# Tuning an antibody against a Paenibacillus ESAT-6-like protein

The surface this antibody covers is helical and crowded with charge. It belongs to an ESAT-6-like protein from Paenibacillus, and its lysines lie among aspartates and glutamates.

Target sequence: MATSKVTLSYDGLAGQAKIIKNYGTEVDALIKKVMTTMKNLNSVWEDEAARDFTDKVEKLKPTFDKFAESLQDLGDHMNTVSTKYKELSNAVKNSQKF

Starting antibody Fv: VH: EVQLVQSGAEVKKPGSSVKVSCKASGGSSDLYVISWVRQAPGQGLEWMGGISPVRDTTNYAQKFQGRVTITADESTSTAYMELSSLRSEDTAVYYCARGRGDIIGRGFASWGQGTLVTVSS VL: NFMLTQPHSVSESPGKTVTISCTRSSGSIDYDLVYWYQQRPGSAPTTVIYRNDPRPSGVPDRFSGSIDSSSNSASLTISGLKTEDEADYYCQSRDSDNFIAVFGGGTKLTVL

Modelled complex:
Amino acid sequence: MATSKVTLSYDGLAGQAKIIKNYGTEVDALIKKVMTTMKNLNSVWEDEAARDFTDKVEKLKPTFDKFAESLQDLGDHMNTVSTKYKELSNAVKNSQKF
Amino acid sequence: EVQLVQSGAEVKKPGSSVKVSCKASGGSSDLYVISWVRQAPGQGLEWMGGISPVRDTTNYAQKFQGRVTITADESTSTAYMELSSLRSEDTAVYYCARGRGDIIGRGFASWGQGTLVTVSS
Amino acid sequence: NFMLTQPHSVSESPGKTVTISCTRSSGSIDYDLVYWYQQRPGSAPTTVIYRNDPRPSGVPDRFSGSIDSSSNSASLTISGLKTEDEADYYCQSRDSDNFIAVFGGGTKLTVL
């Protein structure tokens, strides 16, 4: 076979987009659990080293927040690509009627 | 690109309720997260609450807890905000805003045109 | 529970640079992401900074956001000011512990 094809499943890409967005949501939920545990840790491990450790973990929160949002932005982008490719494929199909 | 189209202006009497709609149309019509933000004349933006239909969650600002109800109908891509026991200080423009993802409280990518609600006797 | 405090107004000449501050009253400004909105008179807000620094598509390069931990504040910087930048600007942060949004009081930018 001498011809190469690029094949894109529109519904498959949209399905993966939903999965990636769900991962972003799971990361956000995990971040909240970690922060709650850090607060609880100070009540059972009361010394300067424990407070220093929990402070460092809490300072990472914006980094984790950005990651969770990036996963959701990626899923939104994947949906856009799925839609635009479907539209292009239909436009090419229709133009062949000339 | 998605558009958020809100219902028209309303004039209400004190003690009554108002229900404002917000329909997503154009581009992607998924609601994701819809928040409601109001702006009294000459004042700033004030977040009232938001809904994530996918997560089946709704959160409200403490100031409005008990007076505001936010709902969504995914089959029509429409969110609603109902504010009860209206007072004159509830006169404001009410905006809906859509965030990305499904978590309430994140930033907003799209805004509705606003709905003026006037509360007068 | 925290508040975001913005200056009531700022002004600057066309072509110059202006910085609008957003100071967090309790807890660290680094703890939650900060967003910025522009609102022209009679119009709905539009988003100019989505998360501390990145700009949405279509927002000019002359808009930028930053965080200053030492003053516990976020900043919106607009360089090369144009008369079309005259608007109200709001910062917003997520209170992730309570899953709510918190807006700053707003800043009126005048371009003289």

Binder residues are marked HC for heavy chain or LC for light chain, and unmarked residues are the target's. Numbering is sequential along each chain. Every structure and outcome here is a computational prediction, with no experiment to confirm it.

## LC Y50T and LC P54E

The first mutant changes framework residue LC Y50 and, in CDR-L2, LC P54. The starting antibody cannot be placed reliably on the target, so their contacts are unknown.

The mutant is expected to be a far stronger binder and becomes the current lead. LC T50 makes no consistent contact, while LC E54 grazes K66. Charge attraction may help, though so faint a contact hardly explains the gain.

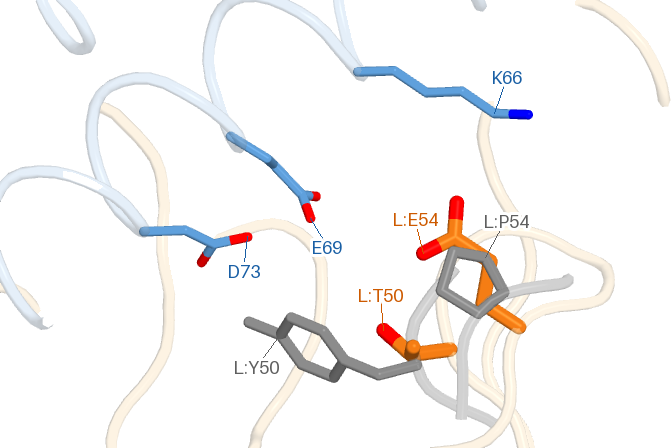
LC Y50T and LC P54E near K66, E69 and D73, with old side chains gray, new ones orange and target residues blue. In every panel, a dashed line is a polar contact in that particular model; the text follows the consensus of the predictions, so the two can differ.

## HC R55L, HC D102V and LC F99D

HC R55 rests against T25, and LC F99 against K32. In CDR-H3, HC D102 touches T25 and the like-charged D28, to which its backbone hydrogen-bonds.

Predicted binding is about the same, so the current lead stays. LC D99 forms a salt bridge with K32, HC V102 meets T25, and HC L55 only brushes it. Better charge matching may be offset by lost packing, including that of HC Y32 against Q72.

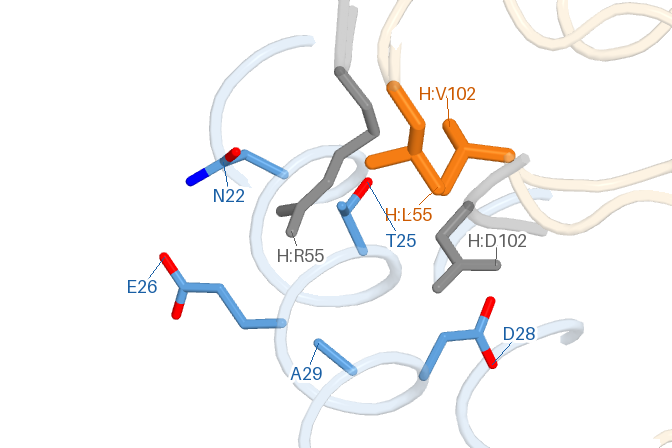
HC D102V and HC R55L beside T25 and D28.

## HC R55L and LC T50Y

This mutant replaces HC R55, which leans on T25 from CDR-H2, and LC T50, which has no regular partner.

It is expected to be a comparable binder and is not kept. Leucine also lies against T25, and the restored tyrosine finds no lasting contact, which may explain the tie. Elsewhere, HC Y32 loses packing with K21 and Q72, while HC R98 escapes the like charge of K21.

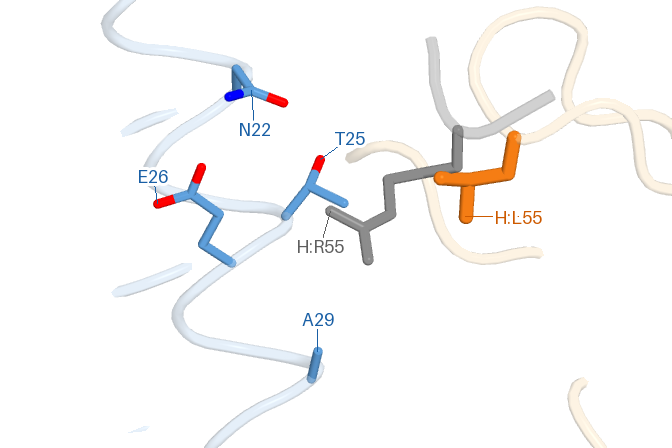
HC R55L among N22, T25, E26 and A29.

## HC S28Y, HC Y32R and HC R98L

In CDR-H1, HC S28 hydrogen-bonds to D76 and N79, while HC Y32 touches K21 and T25 and hydrogen-bonds to Q72. HC R98, in CDR-H3, pairs with D76 close to K21.

A far weaker binder is expected. The antibody shifts, HC Y28 and HC L98 lack stable contacts, and HC R32 presses against the positive K21. Losing both links to D76 is a plausible cause.

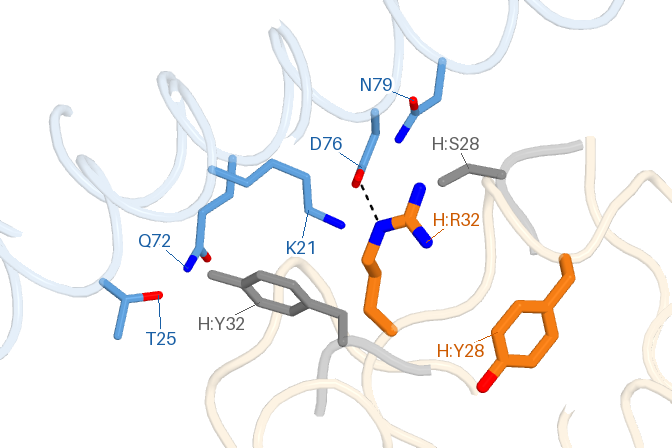
HC Y32R and HC S28Y with K21, Q72, D76 and N79.

## HC R100H and HC R106P

Two CDR-H3 arginines are replaced. HC R100 forms a salt bridge with D73 and touches Q72, while HC R106 bridges D28 and D65 and touches E69.

This mutant is expected to be a much weaker binder, and it has no dependable placement. Mostly neutral histidine and backbone-constraining proline are probably poor partners for these acids, though their effects cannot be separated.

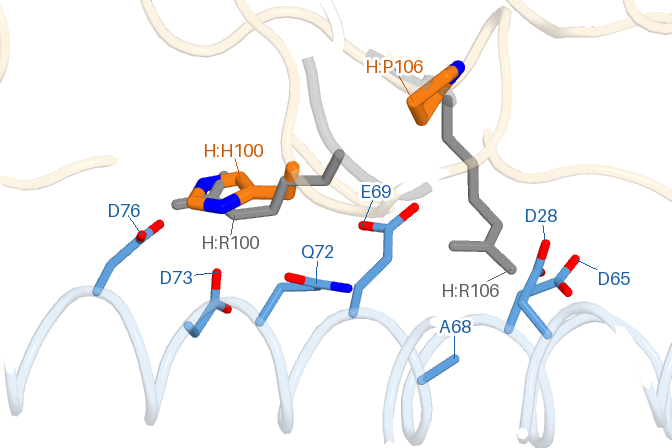
HC R100H and HC R106P with D28, D65, E69 and D73.

## HC R55L, HC D102V and LC T50Y

Three familiar replacements are combined. Beforehand, HC R55 touches T25, HC D102 lies against T25 and D28, and LC T50 is unengaged.

The combination is expected to be a stronger binder and becomes the current lead. HC V102 sits against T25, HC L55 skims it, and LC Y50 now hydrogen-bonds to E69. D76 trades its bridge with HC R98 for a hydrogen bond with HC Y32. Only HC D102V distinguishes this mutant from the third, so valine helps in this background, probably by removing a negative charge beside D28.

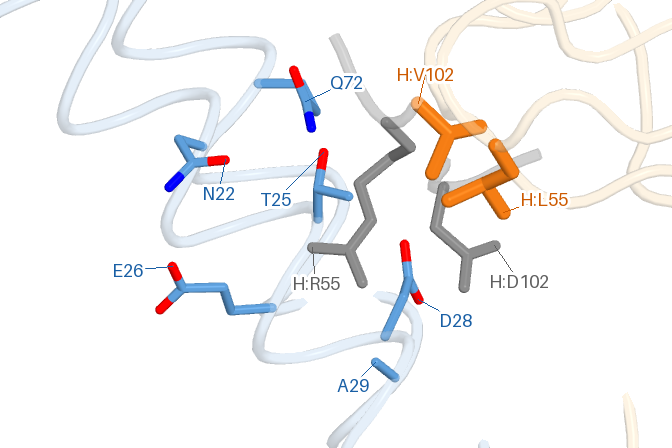
HC D102V and HC R55L near T25, D28 and Q72.

## HC R106T, LC Y50F and LC R51L

All three original residues meet E69. LC Y50 hydrogen-bonds to it, HC R106 bridges it along with D28 and D65, and LC R51 bridges it and D73 while contacting K66.

The expectation is a far weaker binder, with no trustworthy binding position. Stripping two positive charges and a hydroxyl likely leaves the acidic patch short of partners.

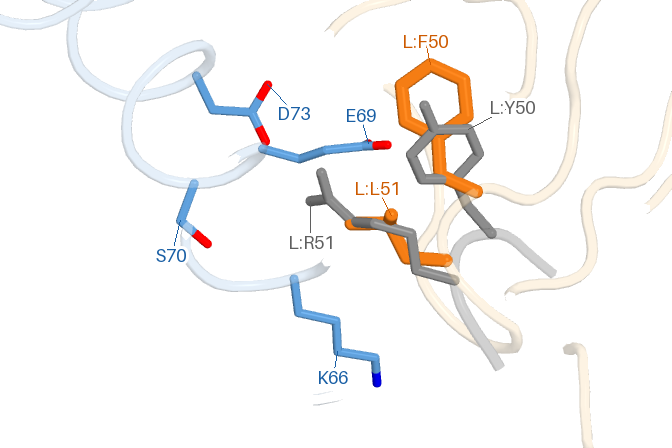
LC R51L and LC Y50F beside K66, E69, S70 and D73.

## LC D32I, LC N52T and LC E54R

LC D32, in CDR-L1, forms a salt bridge with K61 near D65. LC N52 and LC E54 lightly touch K66.

These replacements are expected to give a much weaker binder, whose contacts cannot be assigned. Removing two acids and adding an arginine probably suits the neighboring lysines badly.

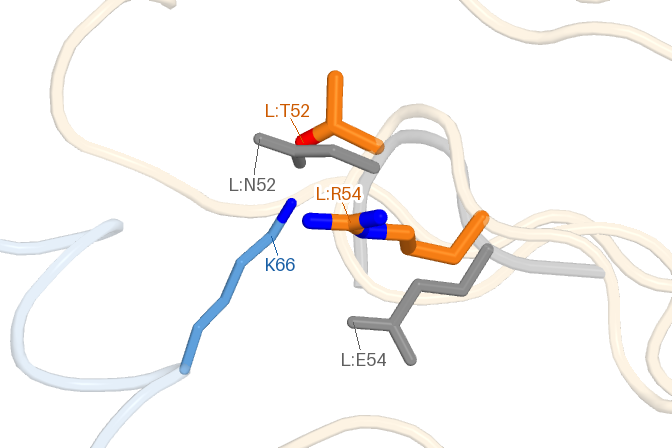
LC E54R and LC N52T near K66, overlaid on the parent design's pose.

## HC Y32K, HC I103E and LC Y31R

HC Y32 hydrogen-bonds to K21 and D76 and touches Q72. HC I103 rests on D28, and LC Y31 lies against M35, E58 and K61.

A stronger binder is expected, making this the current lead. HC K32 forms a salt bridge with D76, HC E103 forms one with the target's K32, and LC R31 touches K61. Each also approaches a like charge: K21, D28 and K39, respectively. The new bridges may outweigh those repulsions, but no replacement can be credited alone.

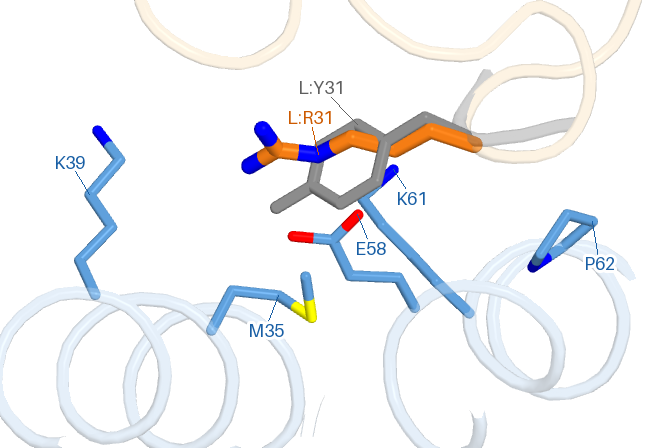
LC Y31R with M35, K39, E58 and K61.

## HC D30Y, HC K32S and LC R51E

Each of these positions carries a salt bridge: HC D30 to K21, HC K32 to D76, and LC R51 to both E69 and D73.

The mutant is expected to be a far weaker binder and finds no convincing fit. Besides giving up those pairings, it puts a glutamate where E69 and D73 would presumably repel it.

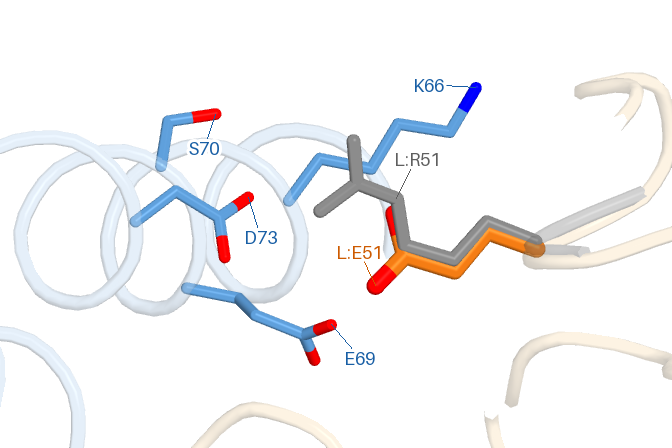
LC R51E near K66, E69 and D73, superimposed on the parent design's pose.

## HC G101R and LC R31L

HC G101, in CDR-H3, just reaches E69. LC R31 lies against K61, close to K39.

Here a much weaker binder is expected. Yet HC R101 bridges D28, hydrogen-bonds to the D65 backbone and touches A68 and E69, while LC L31 meets E58 and K61. HC E103 loses its bridge to the target's K32, so a bulky arginine may disturb the loop, but the contacts do not fully explain the drop.

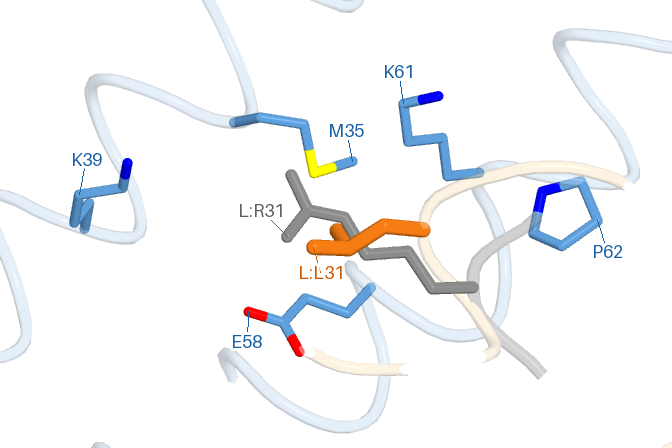
LC R31L among M35, K39, E58 and K61.

## HC R100G, LC D30S and LC E54R

In the current lead, HC R100 pairs with D73 and LC E54 with K66. LC D30 brushes E58, K59 and P62.

This set is expected to make a far weaker binder. The antibody sits differently, with LC R54 against D28, HC G100 scarcely reaching E69 and LC S30 unengaged. The two lost salt bridges probably help hold the lead's orientation.

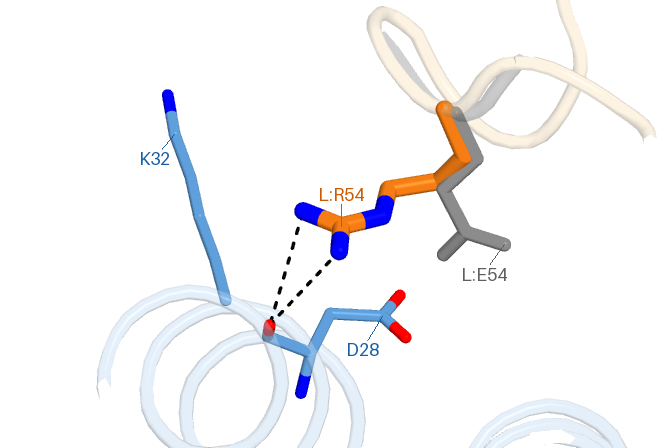
LC E54R with the target's D28 and K32, the parent binder overlaid on the mutant's pose.

## HC R100N, HC G101E and LC D32Q

HC R100 bridges D73, HC G101 grazes E69, and LC D32 bridges K61.

The result is expected to be a much weaker binder, with no reliable orientation. Neutral amides cannot reproduce either salt bridge, and the added glutamate may be repelled by E69.

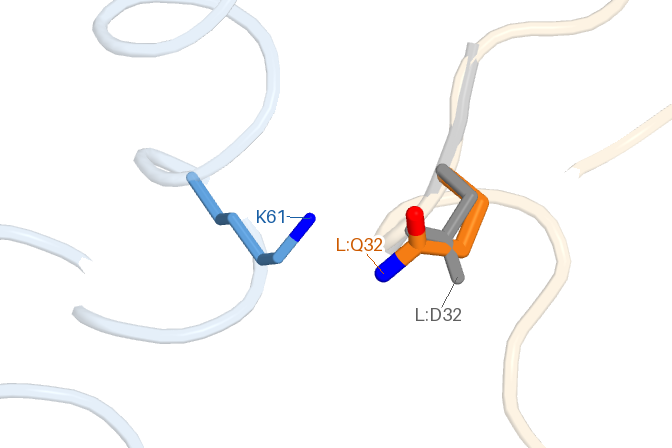
LC D32Q beside K61, laid over the parent design's pose.

## LC D30N, LC S96G and LC D97G

LC D30 skims E58, K59 and P62. In CDR-L3, LC S96 brushes K61 and LC D97 pairs with K39.

Neither a stronger nor a weaker binder is expected, and the current lead stands. Both glycines lose touch, but LC N30 settles against K59 and P62, and LC R31 gains a bridge to E58. These gains may balance the lost K39 pairing.

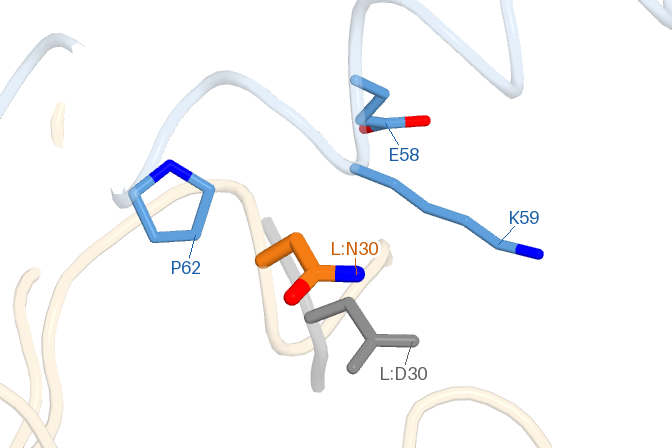
LC D30N with E58, K59 and P62.

## HC V102S, HC E103Y and LC D30A

HC V102 touches Q72, HC E103 bridges the target's K32 beside D28, and LC D30 makes glancing contact with E58, K59 and P62.

This mutant is expected to be a weaker binder. HC S102 hydrogen-bonds to Q72, HC Y103 lies against K32 and hydrogen-bonds to the D28 backbone, and LC A30 remains peripheral. The new hydrogen bonds may not repay two lost salt bridges, the one to K32 and that of LC R51 to D73.

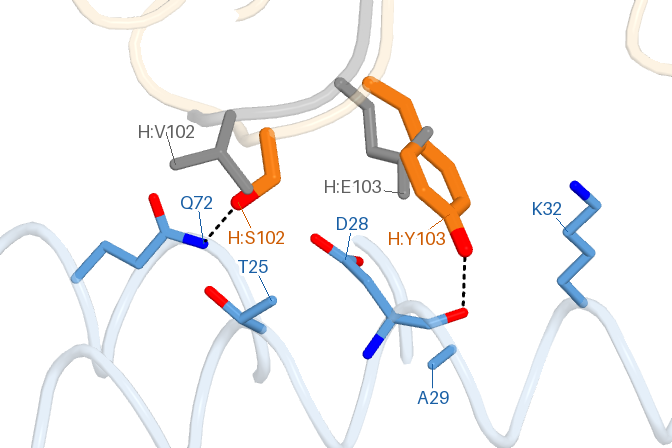
HC E103Y and HC V102S near the target's T25, D28, K32 and Q72.

## What this target wants from a binder

The best design is the ninth mutant, which carries HC Y32K, HC R55L, HC D102V, HC I103E, LC Y31R and LC P54E. It is expected to be a far stronger binder than the start, and its interface is modelled with moderate confidence.

Final sequence: VH: EVQLVQSGAEVKKPGSSVKVSCKASGGSSDLKVISWVRQAPGQGLEWMGGISPVLDTTNYAQKFQGRVTITADESTSTAYMELSSLRSEDTAVYYCARGRGVEIGRGFASWGQGTLVTVSS VL: NFMLTQPHSVSESPGKTVTISCTRSSGSIDRDLVYWYQQRPGSAPTTVIYRNDERPSGVPDRFSGSIDSSSNSASLTISGLKTEDEADYYCQSRDSDNFIAVFGGGTKLTVL

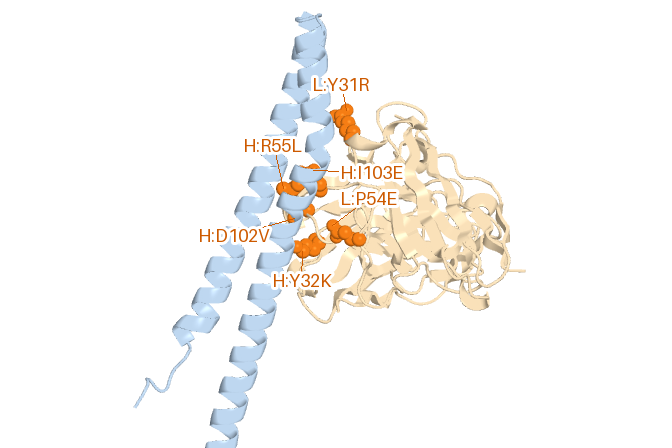
The final complex, with the target pale blue, the binder pale orange and side chains that differ from the start as orange spheres.

The predictions favor charge matched patch by patch, although grouped replacements leave most individual contributions uncertain. Arginines at HC 100, HC 106 and LC 51 serve the acidic D28, D65, E69 and D73, supported by LC Y50 at E69 and HC K32 at D76. Acids answer the surrounding lysines: HC D30 meets K21, HC E103 meets the target's K32, LC D32 meets K61, and LC D53 and LC E54 meet K66. At HC 102, near D28, valine is preferred to aspartate.

The bridge from LC D97 to K39 appears more dispensable. What the predictions disfavor is removing the three central arginines, turning LC 54 positive beside K66 and, more tentatively, adding bulk at HC G101.